# A two-helix minibinder against a periplasmic heavy metal sensor

How do you cover a surface that is oily and charged at once? That was the problem posed by this site on the periplasmic heavy metal sensor from Salinimicrobium catena. Its helices set leucine, isoleucine and valine among acidic and basic side chains, and burying the former risks stripping water from the latter.

Here is the target, which may be one domain of the protein: MKPTKKLKLIFFTLFTLFTGSMAFSQAVGQPEPTRDLEMQVGREVARWEDELSLRAKQAALMERKYIEFALKREEVLKTDIPQETKIKQLVALKLQETRDMRDILTGPQYERYLELLEAEADE

And here is the starting binder, 65 residues long: DDDDDDEFLQMVYNKAVRVAVPFLRAPEAGDDDDADELLEHEMALVVSEVVLLLLQEKKAKKKKQ

Computed backbone of the complex, before any changes:
Amino acid sequence: MKPTKKLKLIFFTLFTLFTGSMAFSQAVGQPEPTRDLEMQVGREVARWEDELSLRAKQAALMERKYIEFALKREEVLKTDIPQETKIKQLVALKLQETRDMRDILTGPQYERYLELLEAEADE
Amino acid sequence: DDDDDDEFLQMVYNKAVRVAVPFLRAPEAGDDDDADELLEHEMALVVSEVVLLLLQEKKAKKKKQ
């Protein structure tokens, strides 16, 4: 299989956007969360702790991820870009957040997490 | 005005999650990195199509009002 020059450019561009988002892991470039945001995330993670029987370390890691992505979503909302692009970016952030739980949760917990998200979407 | 947009965004979120779950559940970890990249690309295409359809439906609904 030989990737074409156009395919490499498209993949590189998409990868650059993802690596730009990963640069958010650098604490210097990301704003500090407000107390209200931390409390909201804490309540949401507490619900997941109950539903998934999380251990304390898992809950702490999940809380950090939720705060990180909440800040990313706020940054997208403040950016002056077309609404269609903004919605696509917000959706992509939500899906990436969900996939990152795969690194925190056990296989059975992750499966249950997805089932519960799906059930909430049906409401 | 802003309240309507928030409800629409939440609906788009819910639809996107519902469409993406089969891709998010797929057991690709550790077997084949190329298959993982193809699966993620396929997910992005499907989700983008759903988002576009929802945006078009909202635009048509505004014109009928």

Every structure and outcome I describe came from computation, and none from experiment.

At the outset, the binder's helix 1 laid L9, Y13, A20 and L24 along the target from I87 to R99, while binder R18 paired with target D122. Helix 2 added nonpolar contacts and a salt bridge from E40 to target R99. A script chose the substitutions, building each mutant on the best design so far, which I call the template. Residues belong to the binder unless I assign them to the target.

## The ends of the helices

The predicted binding call for L9F/D31G/K61R was a gain, and this mutant became the template. L9 had rested against target I87 and L90; in a shifted pose, F9 met target Q83 and I87. Neither of the other positions made steady contact, so I suspect the broader aromatic side chain, though it was not tested alone.

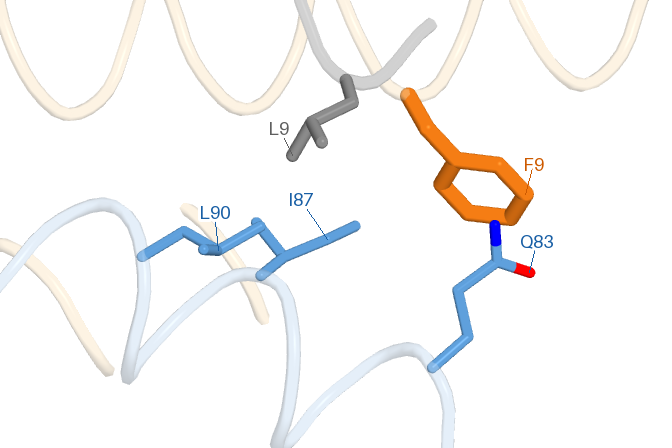
L9F, with the old side chain gray, the new one orange, and target Q83, I87 and L90 blue. Each close-up shows one of several predicted models, with close polar atoms joined by dashes; the discussion ignores those that don't recur across predictions.

D1S/F9L/E37D appeared to impair predicted binding severely, and the template stayed. No reliable pose emerged. The ring against target Q83 and I87 was gone, but the starting design had docked with leucine there, and D1 and E37 had no lasting partners. The contacts did not explain so large a loss.

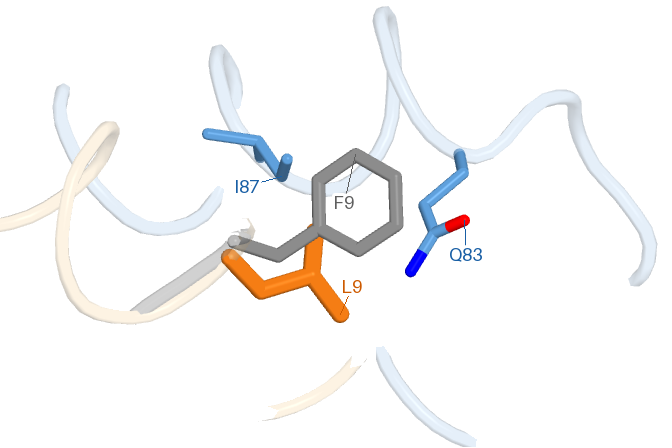
F9L laid onto the template's pose, beside target Q83 and I87.

If I had to sum up the prediction for L24Q/E28D/L52F, it would be far worse. The mutant could not be placed with confidence and was dropped. L24 had nestled against target T98 and L114, where a polar amide may be costly to bury, although the other substitutions could share the blame.

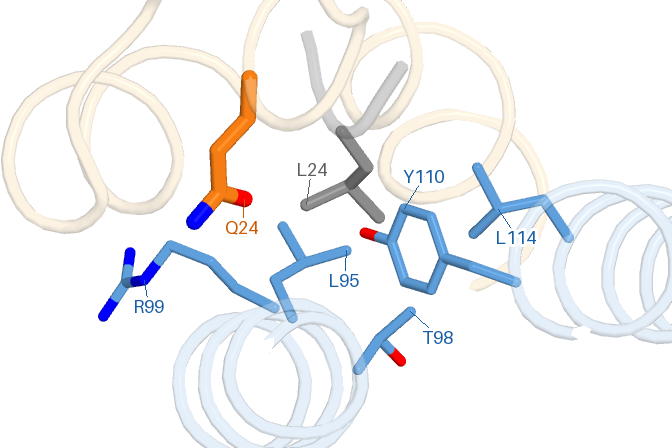
L24Q laid onto the template's pose, with target L95, T98, R99, Y110 and L114.

The E28H/L52K/L55V mutant was predicted to be a stronger binder than the template, and replaced it. E28 had sat near a like charge, target D103, whereas H28 just grazed target R102. K52 and V55 stayed beside target E84, and S48 gained a hydrogen bond to target K88. Relief of charge repulsion is one plausible contribution.

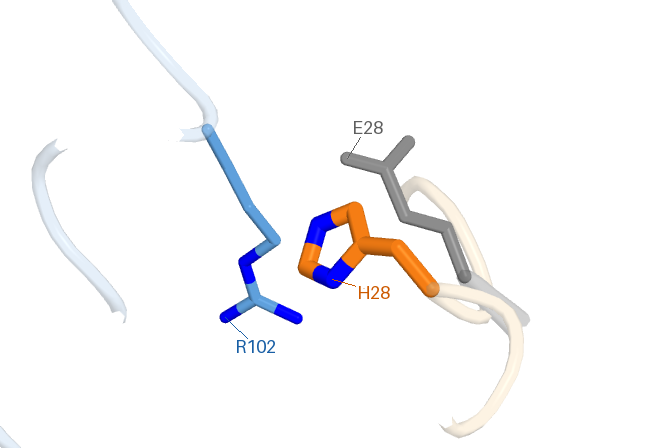
E28H near target R102, with the old binder laid onto the new pose.

## Around target I87

The computed call for D5N/V12Q/K52Y was a large loss, with no dependable pose, so the template stood. D5 had lacked a steady partner, while V12 had only brushed target I87, and K52 target E84. Perhaps glutamine suited a nonpolar neighbour poorly, or the lysine's charge was missed, but such light contacts explain little.

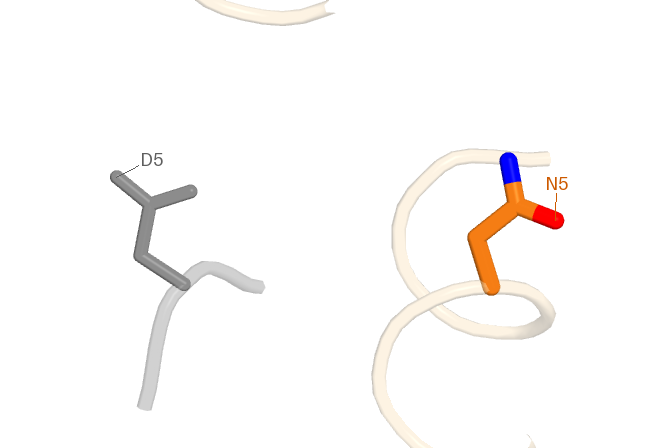
D5N laid onto the template's pose, with no target residue close enough to draw.

V12A appeared to improve predicted binding, and was carried forward. Where valine had skimmed target I87, alanine settled against it, and F9, V17 and V51 picked up target K86, V91 and E84, respectively. This substitution came alone, so it earned the credit. My reading is that a small, helix-friendly side chain let the surfaces close up.

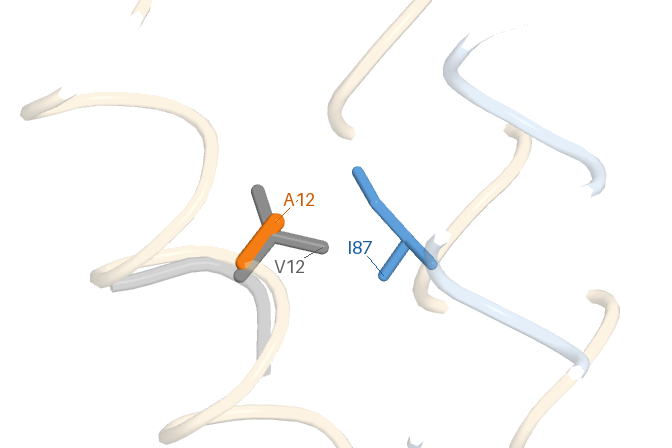
V12A beside target I87.

## Facing the acidic stretch

In brief, the prediction for R18N/R25A/S48A was much worse. This mutant had no trustworthy pose and was discarded. R18 had formed salt bridges with target E118 and D122, R25 with target E111 and E118, and S48 had hydrogen-bonded to target K88. Removing those polar partnerships together probably left the target's charges poorly matched.

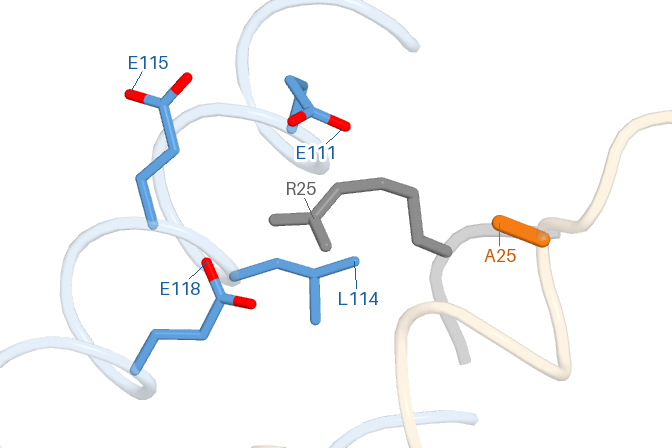
R25A laid onto the template's pose, with target E111, L114, E115 and E118.

The R18H/R25K mutant was modelled as a far weaker binder than the template, which stayed. Again the placement was uncertain. Lysine keeps a positive charge with less reach, while histidine is shorter still and mostly neutral. That made me suspect position 18, though the pair could not be separated.

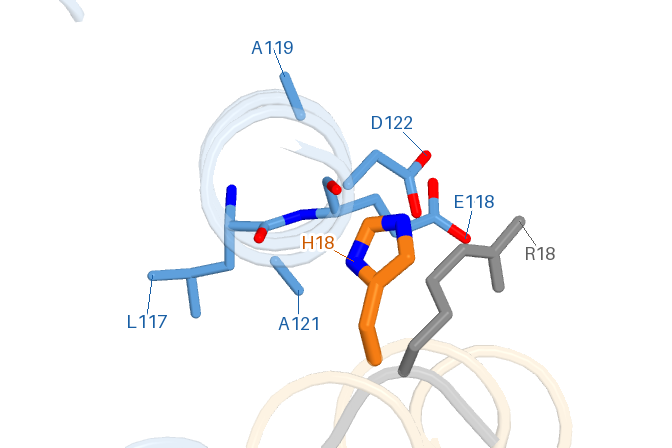
R18H laid onto the template's pose, with target L117, E118, A119, A121 and D122.

For R18H/V21M/R25K, the predicted call was a heavy loss, and nothing was kept. The old residues had all engaged target E118; now the binder shifted, and none of their replacements held steady contact. Methionine evidently did not make up for the arginines in this setting.

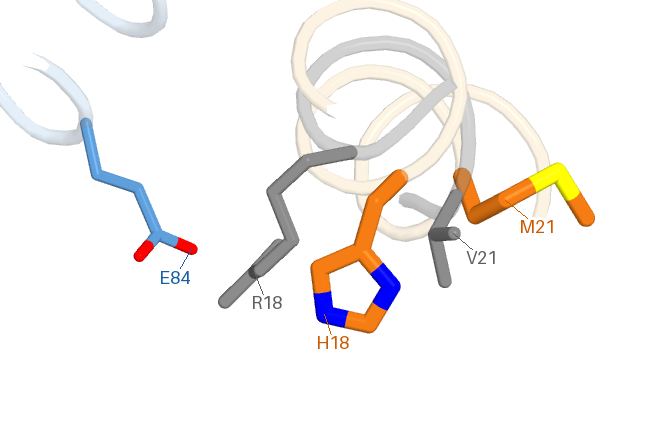
R18H and V21M with target E84, the old binder laid onto the new pose.

## The rim and the face of helix 2

E7T/K58N appeared to strengthen computed binding, giving a new template. E7 had lightly touched target K6, and K58 target Q83, while neither replacement had a steady partner. The contacts offered no clear reason for the gain.

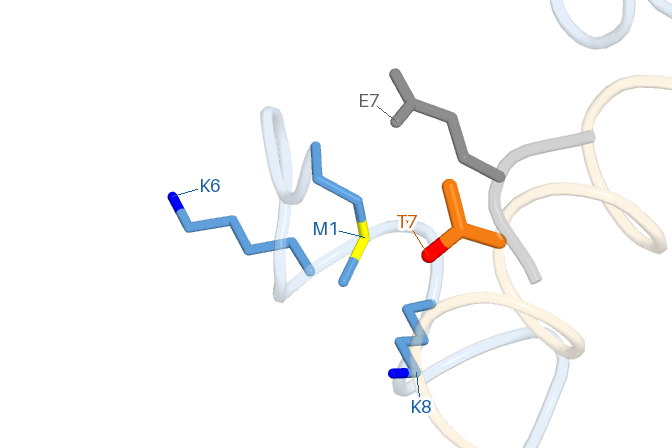
E7T with target M1, K6 and K8.

In a word, the prediction for V51I was worse, so valine stayed. V51 had fitted among target E84, I87 and K88. Isoleucine traded target E84 for target V91, which V17 and V47 both ceased to touch. An extra methyl group may have been enough to crowd its neighbours.

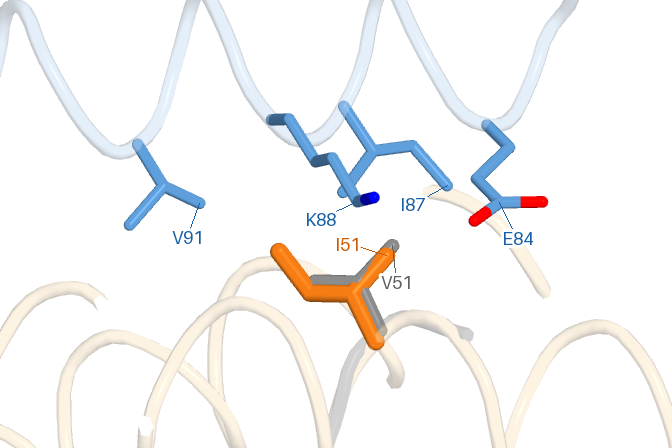
V51I among target E84, I87, K88 and V91.

The V21L/M43F/V51L mutant was predicted to bind far more weakly than the template, and was set aside. L21 added target L117, but F43 lost methionine's contact with target L95, L51 let go of target E84, and E40 no longer lay against target R99. Extra bulk on helix 2 may have spoiled the fit, in keeping with V51I.

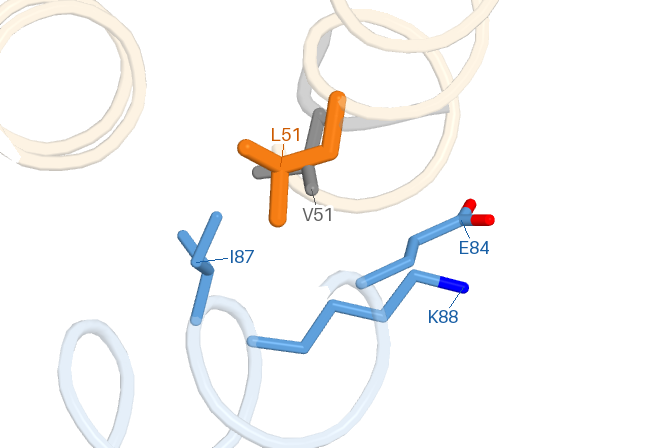
V51L beside target E84, I87 and K88.

## Along helix 1

The modelled call for V21M/R25K/P27I was a gain, and the mutant became the template. M21 kept valine's contact with target E118 and extended to target L114. K25 bridged to target E115 and E118, where arginine had paired with target E111 and E118. I27 only grazed target R102, but neighbouring H28 gained contact with target Y110 and a hydrogen bond to target E111.

Notice that V21M and R25K had both fared badly alongside R18H. Retaining R18 may have made the difference, and so may removing a proline, which tends to distort a helix.

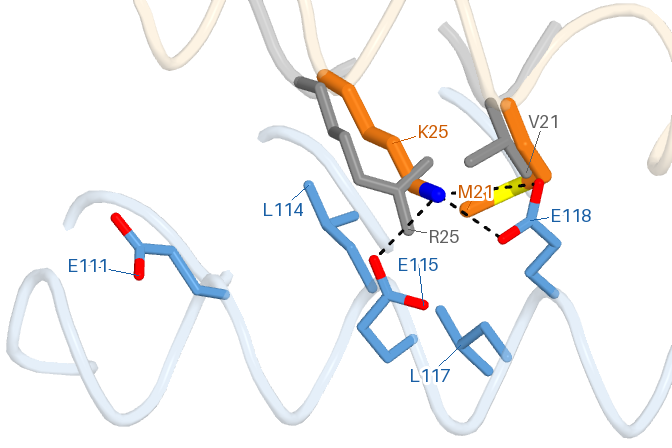
R25K and V21M with target E111, L114, E115, L117 and E118.

R18S appeared to weaken predicted binding sharply, and was rejected. Arginine had lain across target E118, A121 and D122, forming salt bridges with the acids. Serine touched only target A121, and the pose moved. With position 18 isolated, I infer that its length and positive charge helped hold the binder in place.

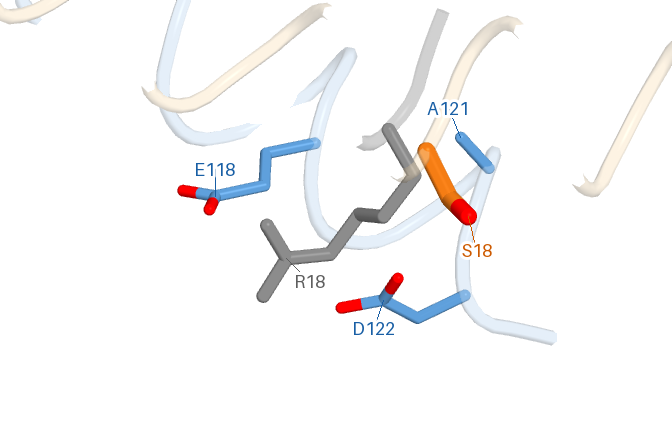
R18S with target E118, A121 and D122.

My one word for the computed result of Y13A/L24F/H28M would be worse, and the template remained. Y13 had covered target L90, V91 and K94, of which alanine kept only L90. In a shifted pose, F24 added target L95, and M28 met target F11, R99, R102 and Y110 but lost the hydrogen bond to target E111. The new contacts apparently did not repay what was given up.

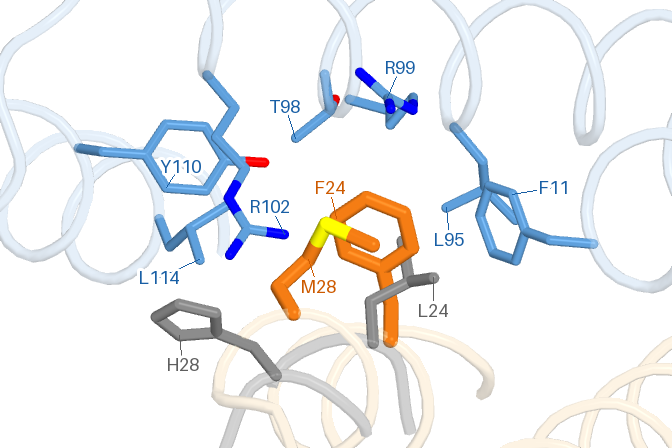
H28M and L24F with target F11, L95, T98, R99, R102, Y110 and L114, the old binder laid onto the new pose.

The F8A/R18H/L24M mutant was a weaker predicted binder than the template, and was not kept. A8 lost the ring's contact with target Q83, while M24 retained leucine's partners. H18 still touched target E118, A121 and D122, but a hydrogen bond to the backbone of that glutamate replaced the salt bridges. Histidine could therefore sit here in this template, though the missing charge probably contributed to the loss.

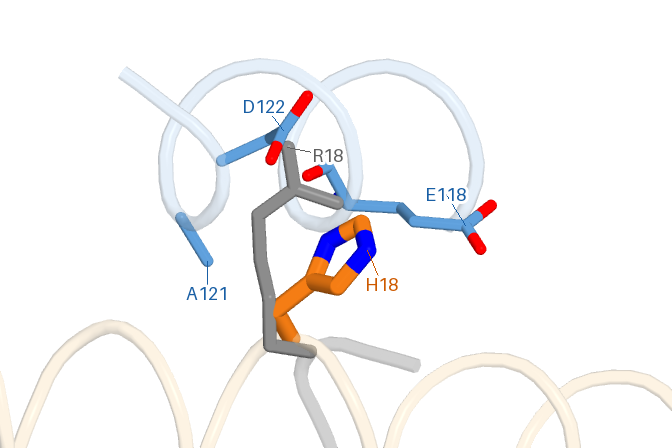
R18H with target E118, A121 and D122.

## The whole interface

The best design carried E7T/L9F/V12A/V21M/R25K/P27I/E28H/D31G/L52K/L55V/K58N/K61R. It had a confidently modelled interface and was predicted to bind far better than the start.

Its sequence was: DDDDDDTFFQMAYNKAVRVAMPFLKAIHAGGDDDADELLEHEMALVVSEVVKLLVQENKARKKKQ

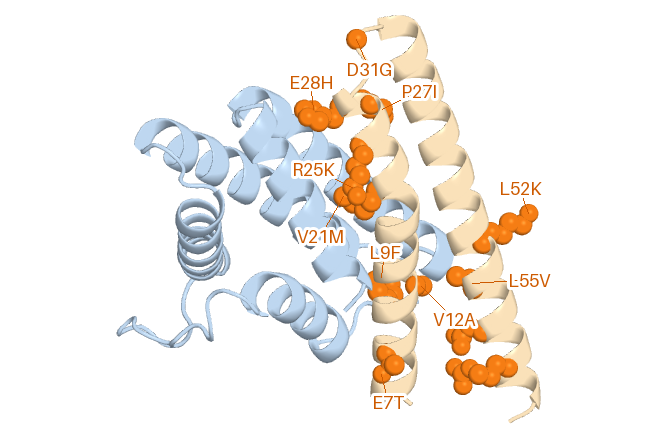
The final complex, with the target pale blue, the binder pale orange, and side chains that differ from the start as orange spheres.

So what did this target want? Most clearly, the predictions favored arginine at 18, facing target E118 and D122, and a small alanine at 12. Valine suited position 51, against target E84, I87 and K88, better than isoleucine did.

On evidence from grouped substitutions, they also favored aromatic rings at 9 and 13 over the patch from target I87 to V91, and methionine at 21 and leucine at 24 against target L114. Beside the target's acids they preferred a positive charge at 25 and histidine at 28, with isoleucine in place of proline at 27.

They disfavored shorter, neutral residues at 18 and extra bulk at 51, and, less certainly, an acid at 28 or glutamine at 12 or 24. The favored binder met the acidic stretch with long positive side chains and covered the nonpolar patch without overfilling it.